Biochemist: The target is RNA 2',3'-cyclic phosphodiesterase from Bacillaceae: MLKPHYFFALSLPEETKRYLNGCVEPMRLEGSFKKWVHPEDYHLTLAFLGSADELVQVMDKVGRLTQPSFPLTLSGFGTFGKSDSPRILWMGVEPSDMLHRLRDLVFGACEEAGFQLDQRPFSPHITVGRKWNGETQFTQQWLNEFQPPERHTFTATEVVLYQTHPDRLPKYEAIHTIPLQAN

The starting minibinder is: GNKEIRELLDYYLEMVYEHGFGQYYSEEDDDASSPAARRRRARARRVAANKRTVAGRLVSIIRKLKAVLDNPNASSREKRRVIQEAENVF

In silico complex, binder last:
């Protein structure tokens, strides 16, 4: 159907994927969204490339970046899309200067490799579900009932280039992994 | 047919929101009549005109898919054409 697409993202540790899946489960059991992201596909996108004929140069340029590992803390669920029928349910992260710096460096390396990326605000998030499916209109009050009570912190340790496979689940294949520096 | 076009539209709308392109296109603006919504729709048209950017290609294909779905008289040839275009946006 569709050509494969590529994007750079932070991968999440397995413990964080399990934690997030547990946070999502009550909404999933209600069927509140039409589609749910497979826990192995959870990620935080840094740069979307679209399709590409050549990836060697961009993998090399991103691979030359040197950045330390850093902590990120999950902040809570939010949505994108129509206010009464959102398209995306996501988990956010608390503000992080290190995350914004990493995104800027990855984004710049992609542009140096010849990708014409659109200038846009960086809104860090981890998509967990798609397309509101409730019997009534979505409200923020409904979402607030599912906000996790605990803070979960993980260490960001690697940037991954993912290829999409629309016809399978999990959908994303890691085709190149760039470790961040150990501290 | 229309099922395939709706599936492609959902795919590109999810991509717009999921990957941070939502400032270039909003579904709420399609149905609103306010001056602010008209300004945002005009901006989306300008974005769609620039096919060199990812945002322009995304907004362009979303608008074409919606136009075919909104036209009860769209021919099978028109539907096949937009499906082929949507499969090759990038």
């Amino acid at each position: 159907m569709l050509k494969p697409h590529y994007f750079f993202a932070l991968s999440l540790p397995e413990e964080t994927k399990r934690y997030l899946n547990g946070c999502v489960e009550p909404m999933r059991l209600e069927g509140s969204f039409k589609k749910w992201v497979h826990p192995e596909d959870y990620h935080l996108t840094l740069a979307f490339l679209g399709s590409a004929d050549e990836l060697v140069q961009v993998m090399d340029k991103v691979g030359r970046l040197t950045q330390p590992s850093f902590p990120l803390t999950l902040s809570g669920f939010g949505t994108f899309g129509k206010s009464d029928s959102p398209r995306i349910l996501w988990m956010g992260v608390e503000p992080s200067d290190m995350l914004h710096r990493l995104r800027d460096l990855v984004f710049g390396a992609c542009e140096e490799a010849g990708f014409q990326l659109d200038q846009r605000p960086f809104s860090p998030h981890i998509t967990v579900g798609r397309k509101w499916n409730g019997e009534t209109q979505f409200t923020q009050q409904w979402l607030n009932e599912f906000q996790p009570p605990e803070r979960h912190t993980f260490t960001a340790t690697e940037v991954v280039l993912y290829q999409t496979h629309p016809d399978r689940l999990p959908k994303y294949e890691a085709i190149h992994t760039i470790p961040l520096q150990a501290n | 047919g229309n099922k395939e076009i709706r599936e492609l539209l959902d795919y590109y709308l999810e991509m717009v929101y999921e990957h941070g392109f939502g400032q270039y296109y909003s579904e709420e603006d399609d149905d609103a009549s306010s001056p602010a919504a008209r300004r945002r729709r005009a901006r989306a048209r300008r974005v769609a005109a620039n096919k060199r950017t990812v945002a322009g290609r995304l907004v362009s294909i979303i608008r074409k898919l919606k136009a075919v779905l909104d036209n009860p008289n769209a021919s099978s040839r028109e539907k096949r054409r937009v499906i082929q275009e949507a499969e090759n946006v990038f």

Structural biologist: All structures and outcomes here are computed, and none has been confirmed by experiment.

Biochemist: Binder E14 forms salt bridges with target K35 and R130, and binder Q23 rests on target R120. Is E14T with Q23K likely to hurt the interaction?

Structural biologist: Yes, it is predicted to. T14 still touches target I88 and R130 but loses both bridges, while K23 moves to target P121. Either replacement could be responsible.

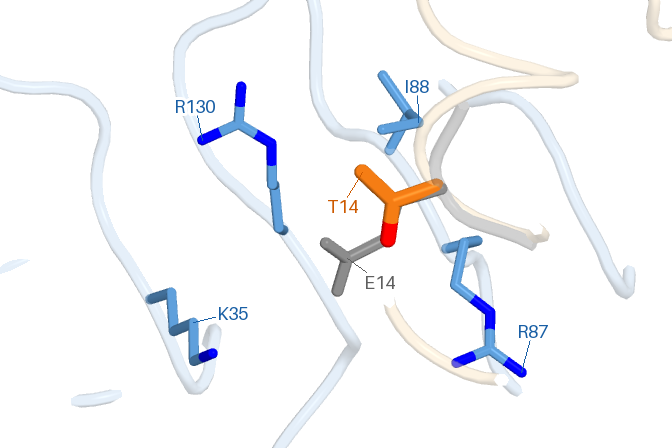
E14T beside target K35, R87, I88 and R130, with the old side chain gray, the new one orange and target residues blue. Dashes in these pictures mark polar contacts in a single prediction; the text counts only contacts that most of the models share.

Biochemist: Compare E14D plus T53S, where the threonine grazes target D118, with the running best. Which binds more tightly?

Structural biologist: Neither; their predictions look equivalent, so the starting design stays. D14 keeps both bridges and adds one to target R87, suggesting that a shorter acid suffices. S53 remains peripheral.

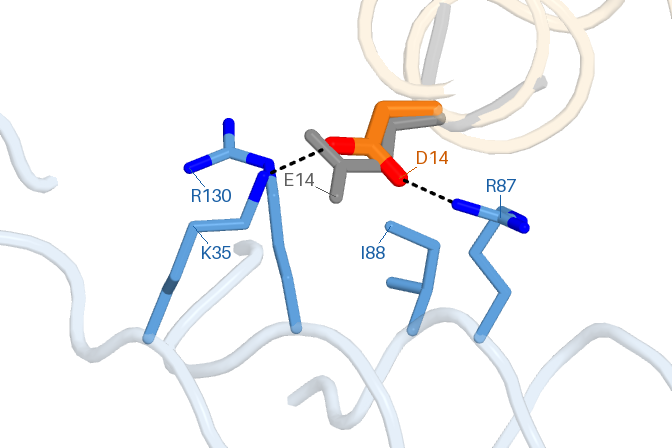
E14D near target K35, R87 and R130.

Biochemist: Binder Y12 touches target L2, while binder E18 bonds with target H125, T127 and R130. If I introduce Y12S and E18K, does binding go down?

Structural biologist: Yes, predicted binding drops sharply, and the binder cannot be placed reliably. Lysine may be repelled by target R130, though losing the tyrosine could also matter.

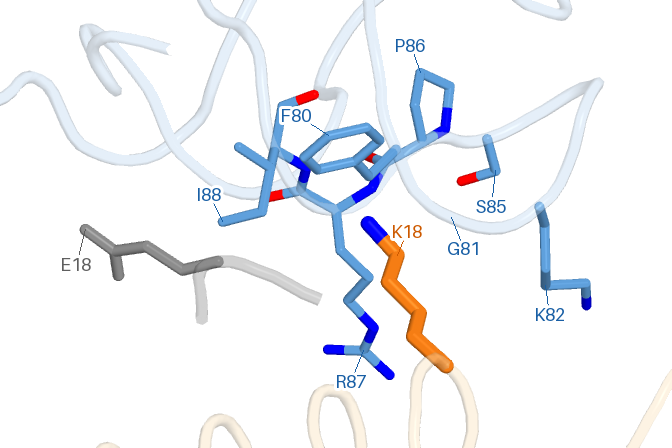
E18K laid onto the earlier pose, near target F80, R87 and I88.

Biochemist: Binder L13 leans on target R87, and the binder's terminal F90 covers target H5, G50 and S51. Would L13T with F90S compromise the hold?

Structural biologist: Unlikely; the modelled hold stays about the same. T13 still meets target R87, and S90 hydrogen-bonds to target S51, perhaps offsetting the lost ring.

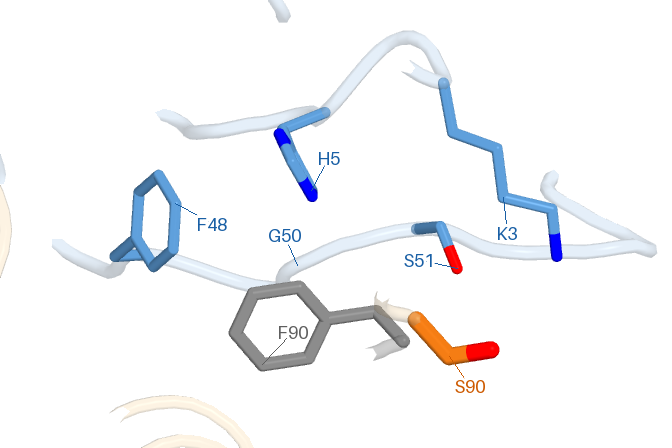
F90S near target H5, G50 and S51.

Biochemist: Binder Y24 hydrogen-bonds to the backbone of target Q119. Tell me if L13P with Y24Q compromises binding.

Structural biologist: Yes, severely in the prediction, which yields no dependable arrangement of the complex. Proline may disrupt the binder's first helix, but its effect isn't separable from that of Y24Q.

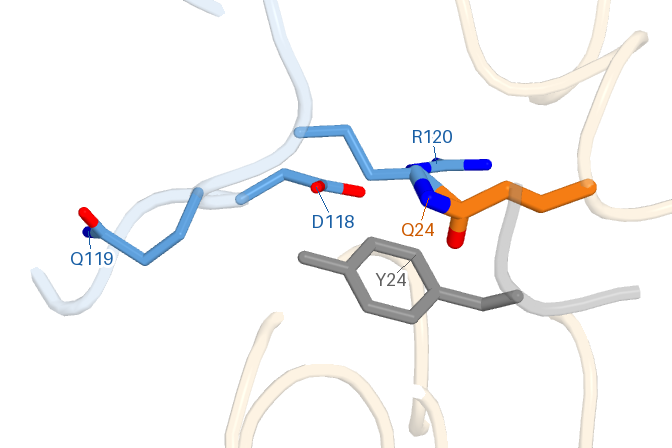
Y24Q near target D118, Q119 and R120.

Biochemist: Binder E28, in the second helix, touches target K82 and hydrogen-bonds to target S83. Is E28H with F90E likely to hurt?

Structural biologist: No, the predicted interaction is about the same. H28 retains contact with both residues. E90 forms a salt bridge with target K3, possibly balancing binder Y11's lost contact with target H5.

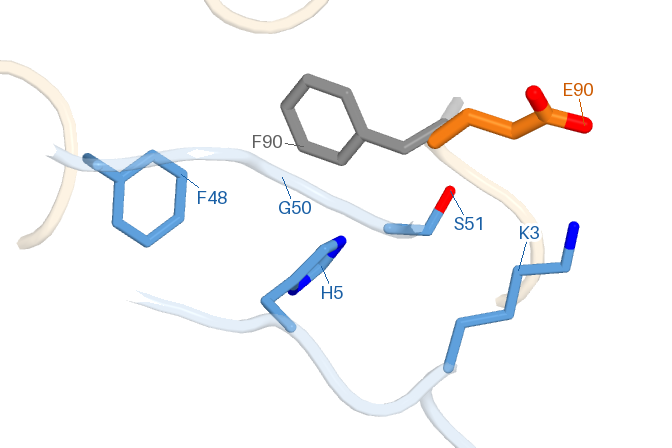
F90E near target K3, H5 and S51.

Biochemist: At those same positions, which binds more tightly, the E28K and F90V mutant or the running best?

Structural biologist: Neither, as modelled. K28 only brushes target S83, while V90 touches target H5 and bonds through its backbone to target S51. Both binder positions seem tolerant here.

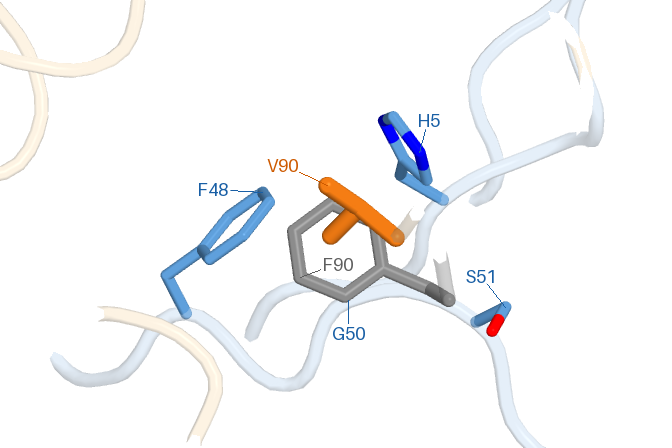
V90 from the F90V replacement near target H5, F48 and S51.

Biochemist: Binder H19, in the first helix, lies against target T45 and F48. If I introduce H19A and replace the bridging glutamate through E14S, does binding go down?

Structural biologist: No, predicted binding goes up, and this mutant becomes the running best. A19 keeps target F48 and a backbone bond to target R120, S14 touches target R130, and binder R57 gains a bond to target S51. Smaller side chains may let the helix settle better despite the lost bridges, though neither replacement can be credited alone.

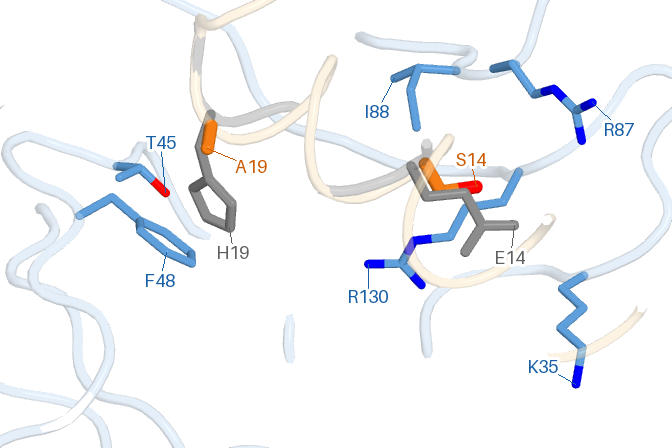
E14S and H19A near target K35, T45, F48 and R130.

Biochemist: With those carried forward, would L13Y and E28I, at the contacts with target R87, K82 and S83, compromise the hold?

Structural biologist: Yes, the computed hold is much weaker. The binder shifts, I28 has no stable contact, and binder D10 loses its bridges to target R87 and K131. Y13 still touches target R87, so its bulk may contribute to the shift.

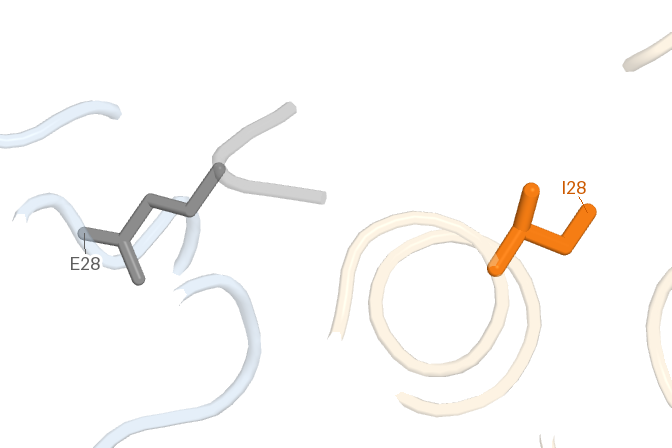
E28I with the old binder laid onto the new pose and no target residue close enough to draw.

Biochemist: Binder N88, in the last helix, hydrogen-bonds to target K3. Tell me if E28Q with N88I compromises binding.

Structural biologist: Yes, binding is expected to weaken. Q28 keeps the bonds to target S83 but leaves target K82. Isoleucine's side chain cannot hydrogen-bond, and binder E87 also leaves target M1, suggesting a looser grip on the target's N-terminus.

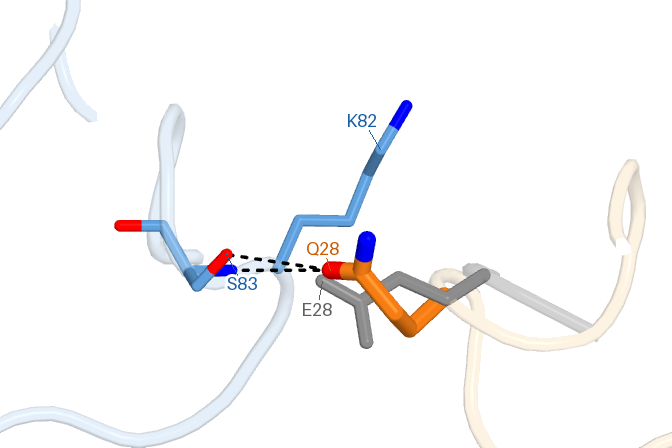
E28Q beside target K82 and S83.

Biochemist: Binder E87 touches target M1 and bonds to its backbone. Is E28D with E87R likely to hurt?

Structural biologist: Yes, the prediction is worse. D28 still reaches target K82 and S83, but R87 of the binder merely skims the target's N-terminus, and binder L8 and Y12 lose target L2. A positive charge may be unwelcome near target K3.

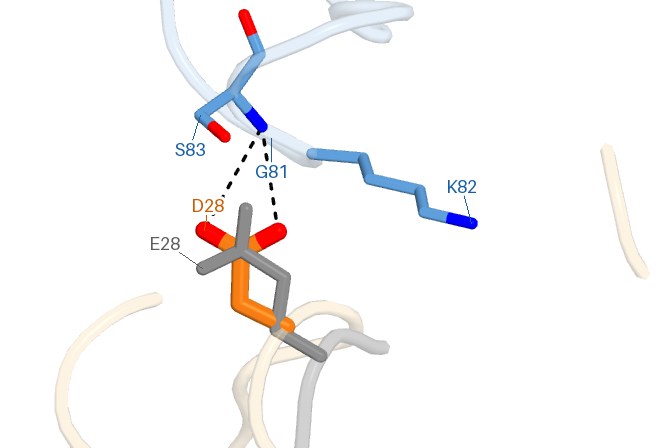
E28D beside target G81, K82 and S83.

Biochemist: Binder E18 bridges to target R130, and binder Q23 contacts target Q119 and R120. Which binds more tightly, E18N with Q23W or the running best?

Structural biologist: The running best, by prediction. N18 hydrogen-bonds to target T127 but lacks the salt bridge, while W23 moves to target P121. The missing charge is a plausible cause, though the loop replacement may contribute.

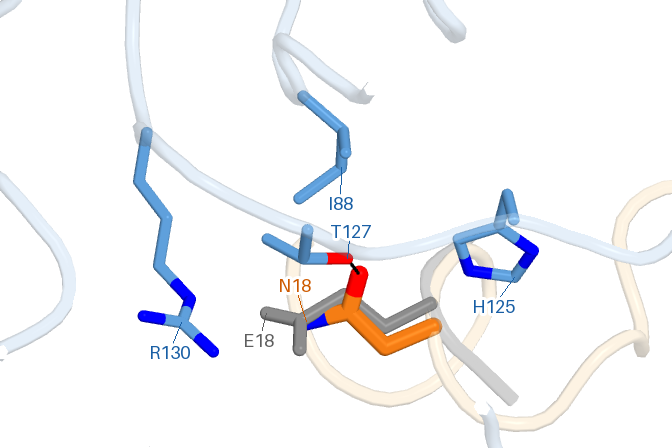
E18N among target I88, H125, T127 and R130.

Biochemist: Binder E27 touches target K82 and bridges to target R87. If I introduce E27D, with F90W at the terminal ring, does binding go down?

Structural biologist: No, predicted binding holds steady, and the running best stays. D27 loses its contacts, while W90 keeps the phenylalanine's partners and adds target P4. The effects may cancel, or both may be small.

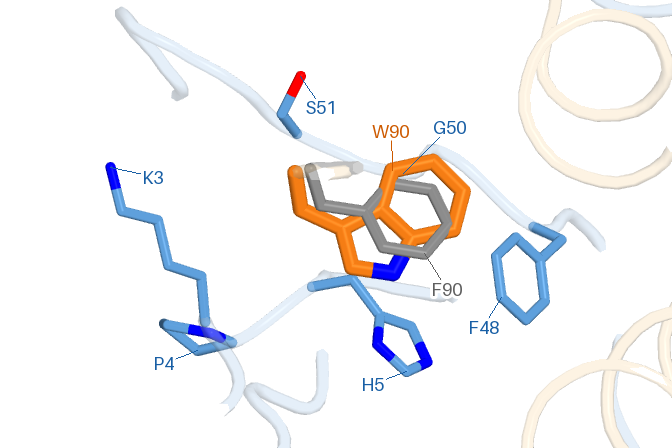
F90W near target P4, H5, F48 and S51.

Biochemist: Binder F21, in a loop, lies against target D118 and R120. Would F21D, with Y12L at the target L2 contact, compromise the hold?

Structural biologist: Yes, the modelled hold weakens greatly. D21 bridges to target R120 and bonds to target S123, but L12 loses target L2. The new polar contacts apparently cannot make up for the two aromatic rings.

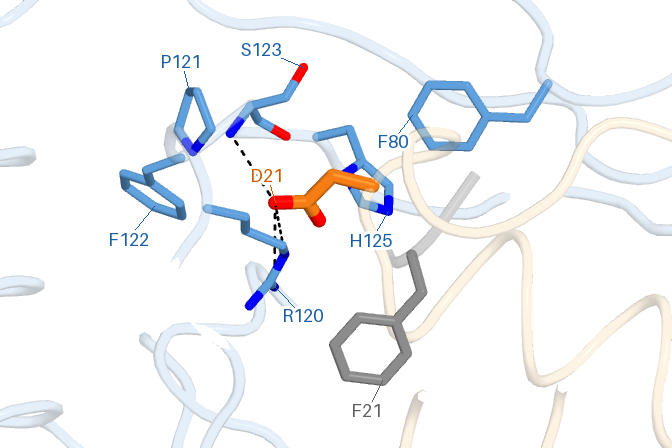
F21D near target R120, S123 and H125, with the old binder laid onto the new pose.

Biochemist: Binder Y11 also sits on target L2, while binder R52 grazes target Q116. Tell me if Y11L with R52S compromises binding.

Structural biologist: Yes, the predicted loss is large. S52 bonds to target Q116, but binder positions 8, 11 and 12 all lose target L2. The tyrosine may hold that hydrophobic cluster together, though this pair doesn't isolate it.

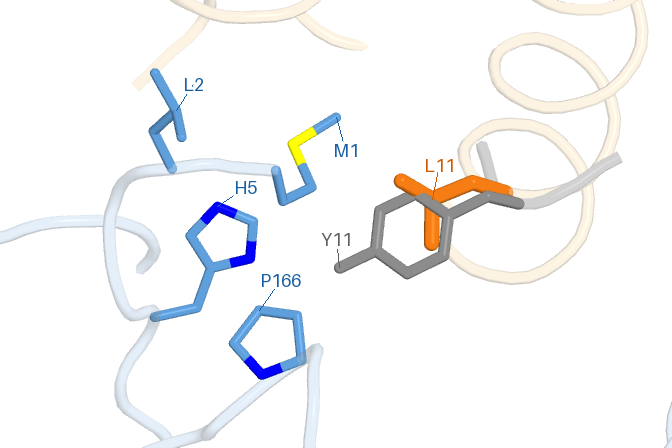
Y11L near target M1, L2, H5 and P166.

Biochemist: Binder V54, in the fourth helix, touches target F48, and binder V89 has no lasting contact. Is V54Q with V89L likely to hurt?

Structural biologist: No, it is predicted to help, and both replacements are kept. Q54 bonds to the backbone of target F48, rests on target L117 and makes a backbone bond to target D118. Binder Y11 also regains target H5. The longer polar side chain plausibly explains the gain, although L89, still without a stable contact, could act indirectly.

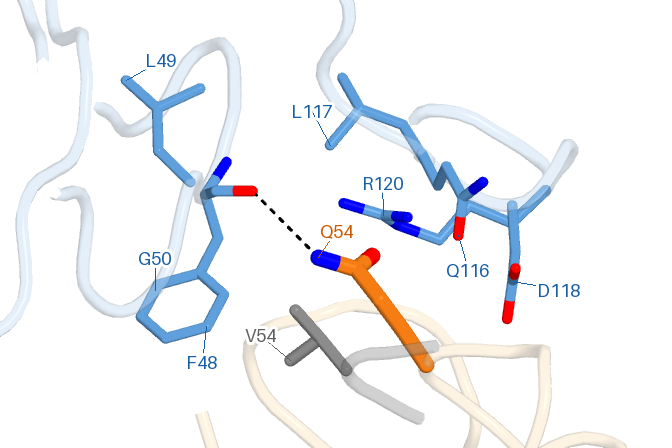
V54Q near target F48, L117 and D118.

Biochemist: Which design is best overall?

Structural biologist: The one carrying E14S, H19A, V54Q and V89L, predicted to bind far better than the start through a confidently modelled interface: GNKEIRELLDYYLSMVYEAGFGQYYSEEDDDASSPAARRRRARARRVAANKRTQAGRLVSIIRKLKAVLDNPNASSREKRRVIQEAENLF

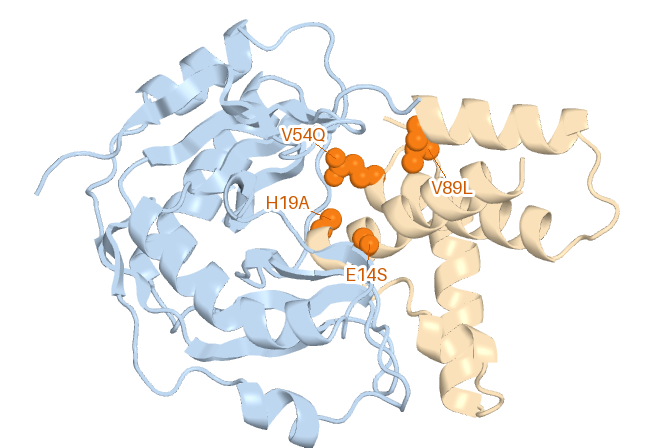
The final complex, with the target pale blue, the binder pale orange and side chains that differ from the start as orange spheres.

Biochemist: What does this target want from a binder?

Structural biologist: The predictions favor a first helix with L8 and aromatic Y11 and Y12 around target L2, an acid at 18 for target T127 and R130, and another at 10 for target R87 and K131. They also favor small residues at binder positions 14 and 19 together, an aromatic at 21 against target D118 and R120, and glutamine at 54 reaching the backbone of target F48. Binder position 90 accepts varied side chains.

Because the replacements come in pairs, individual preferences remain inferences. Within that limit, the predictions argue against proline or a bulky ring at binder position 13, removing or reversing the charge at 18, stripping the rings from 11, 12 or 21, and breaking the polar contacts that 87 and 88 make with the target's N-terminus.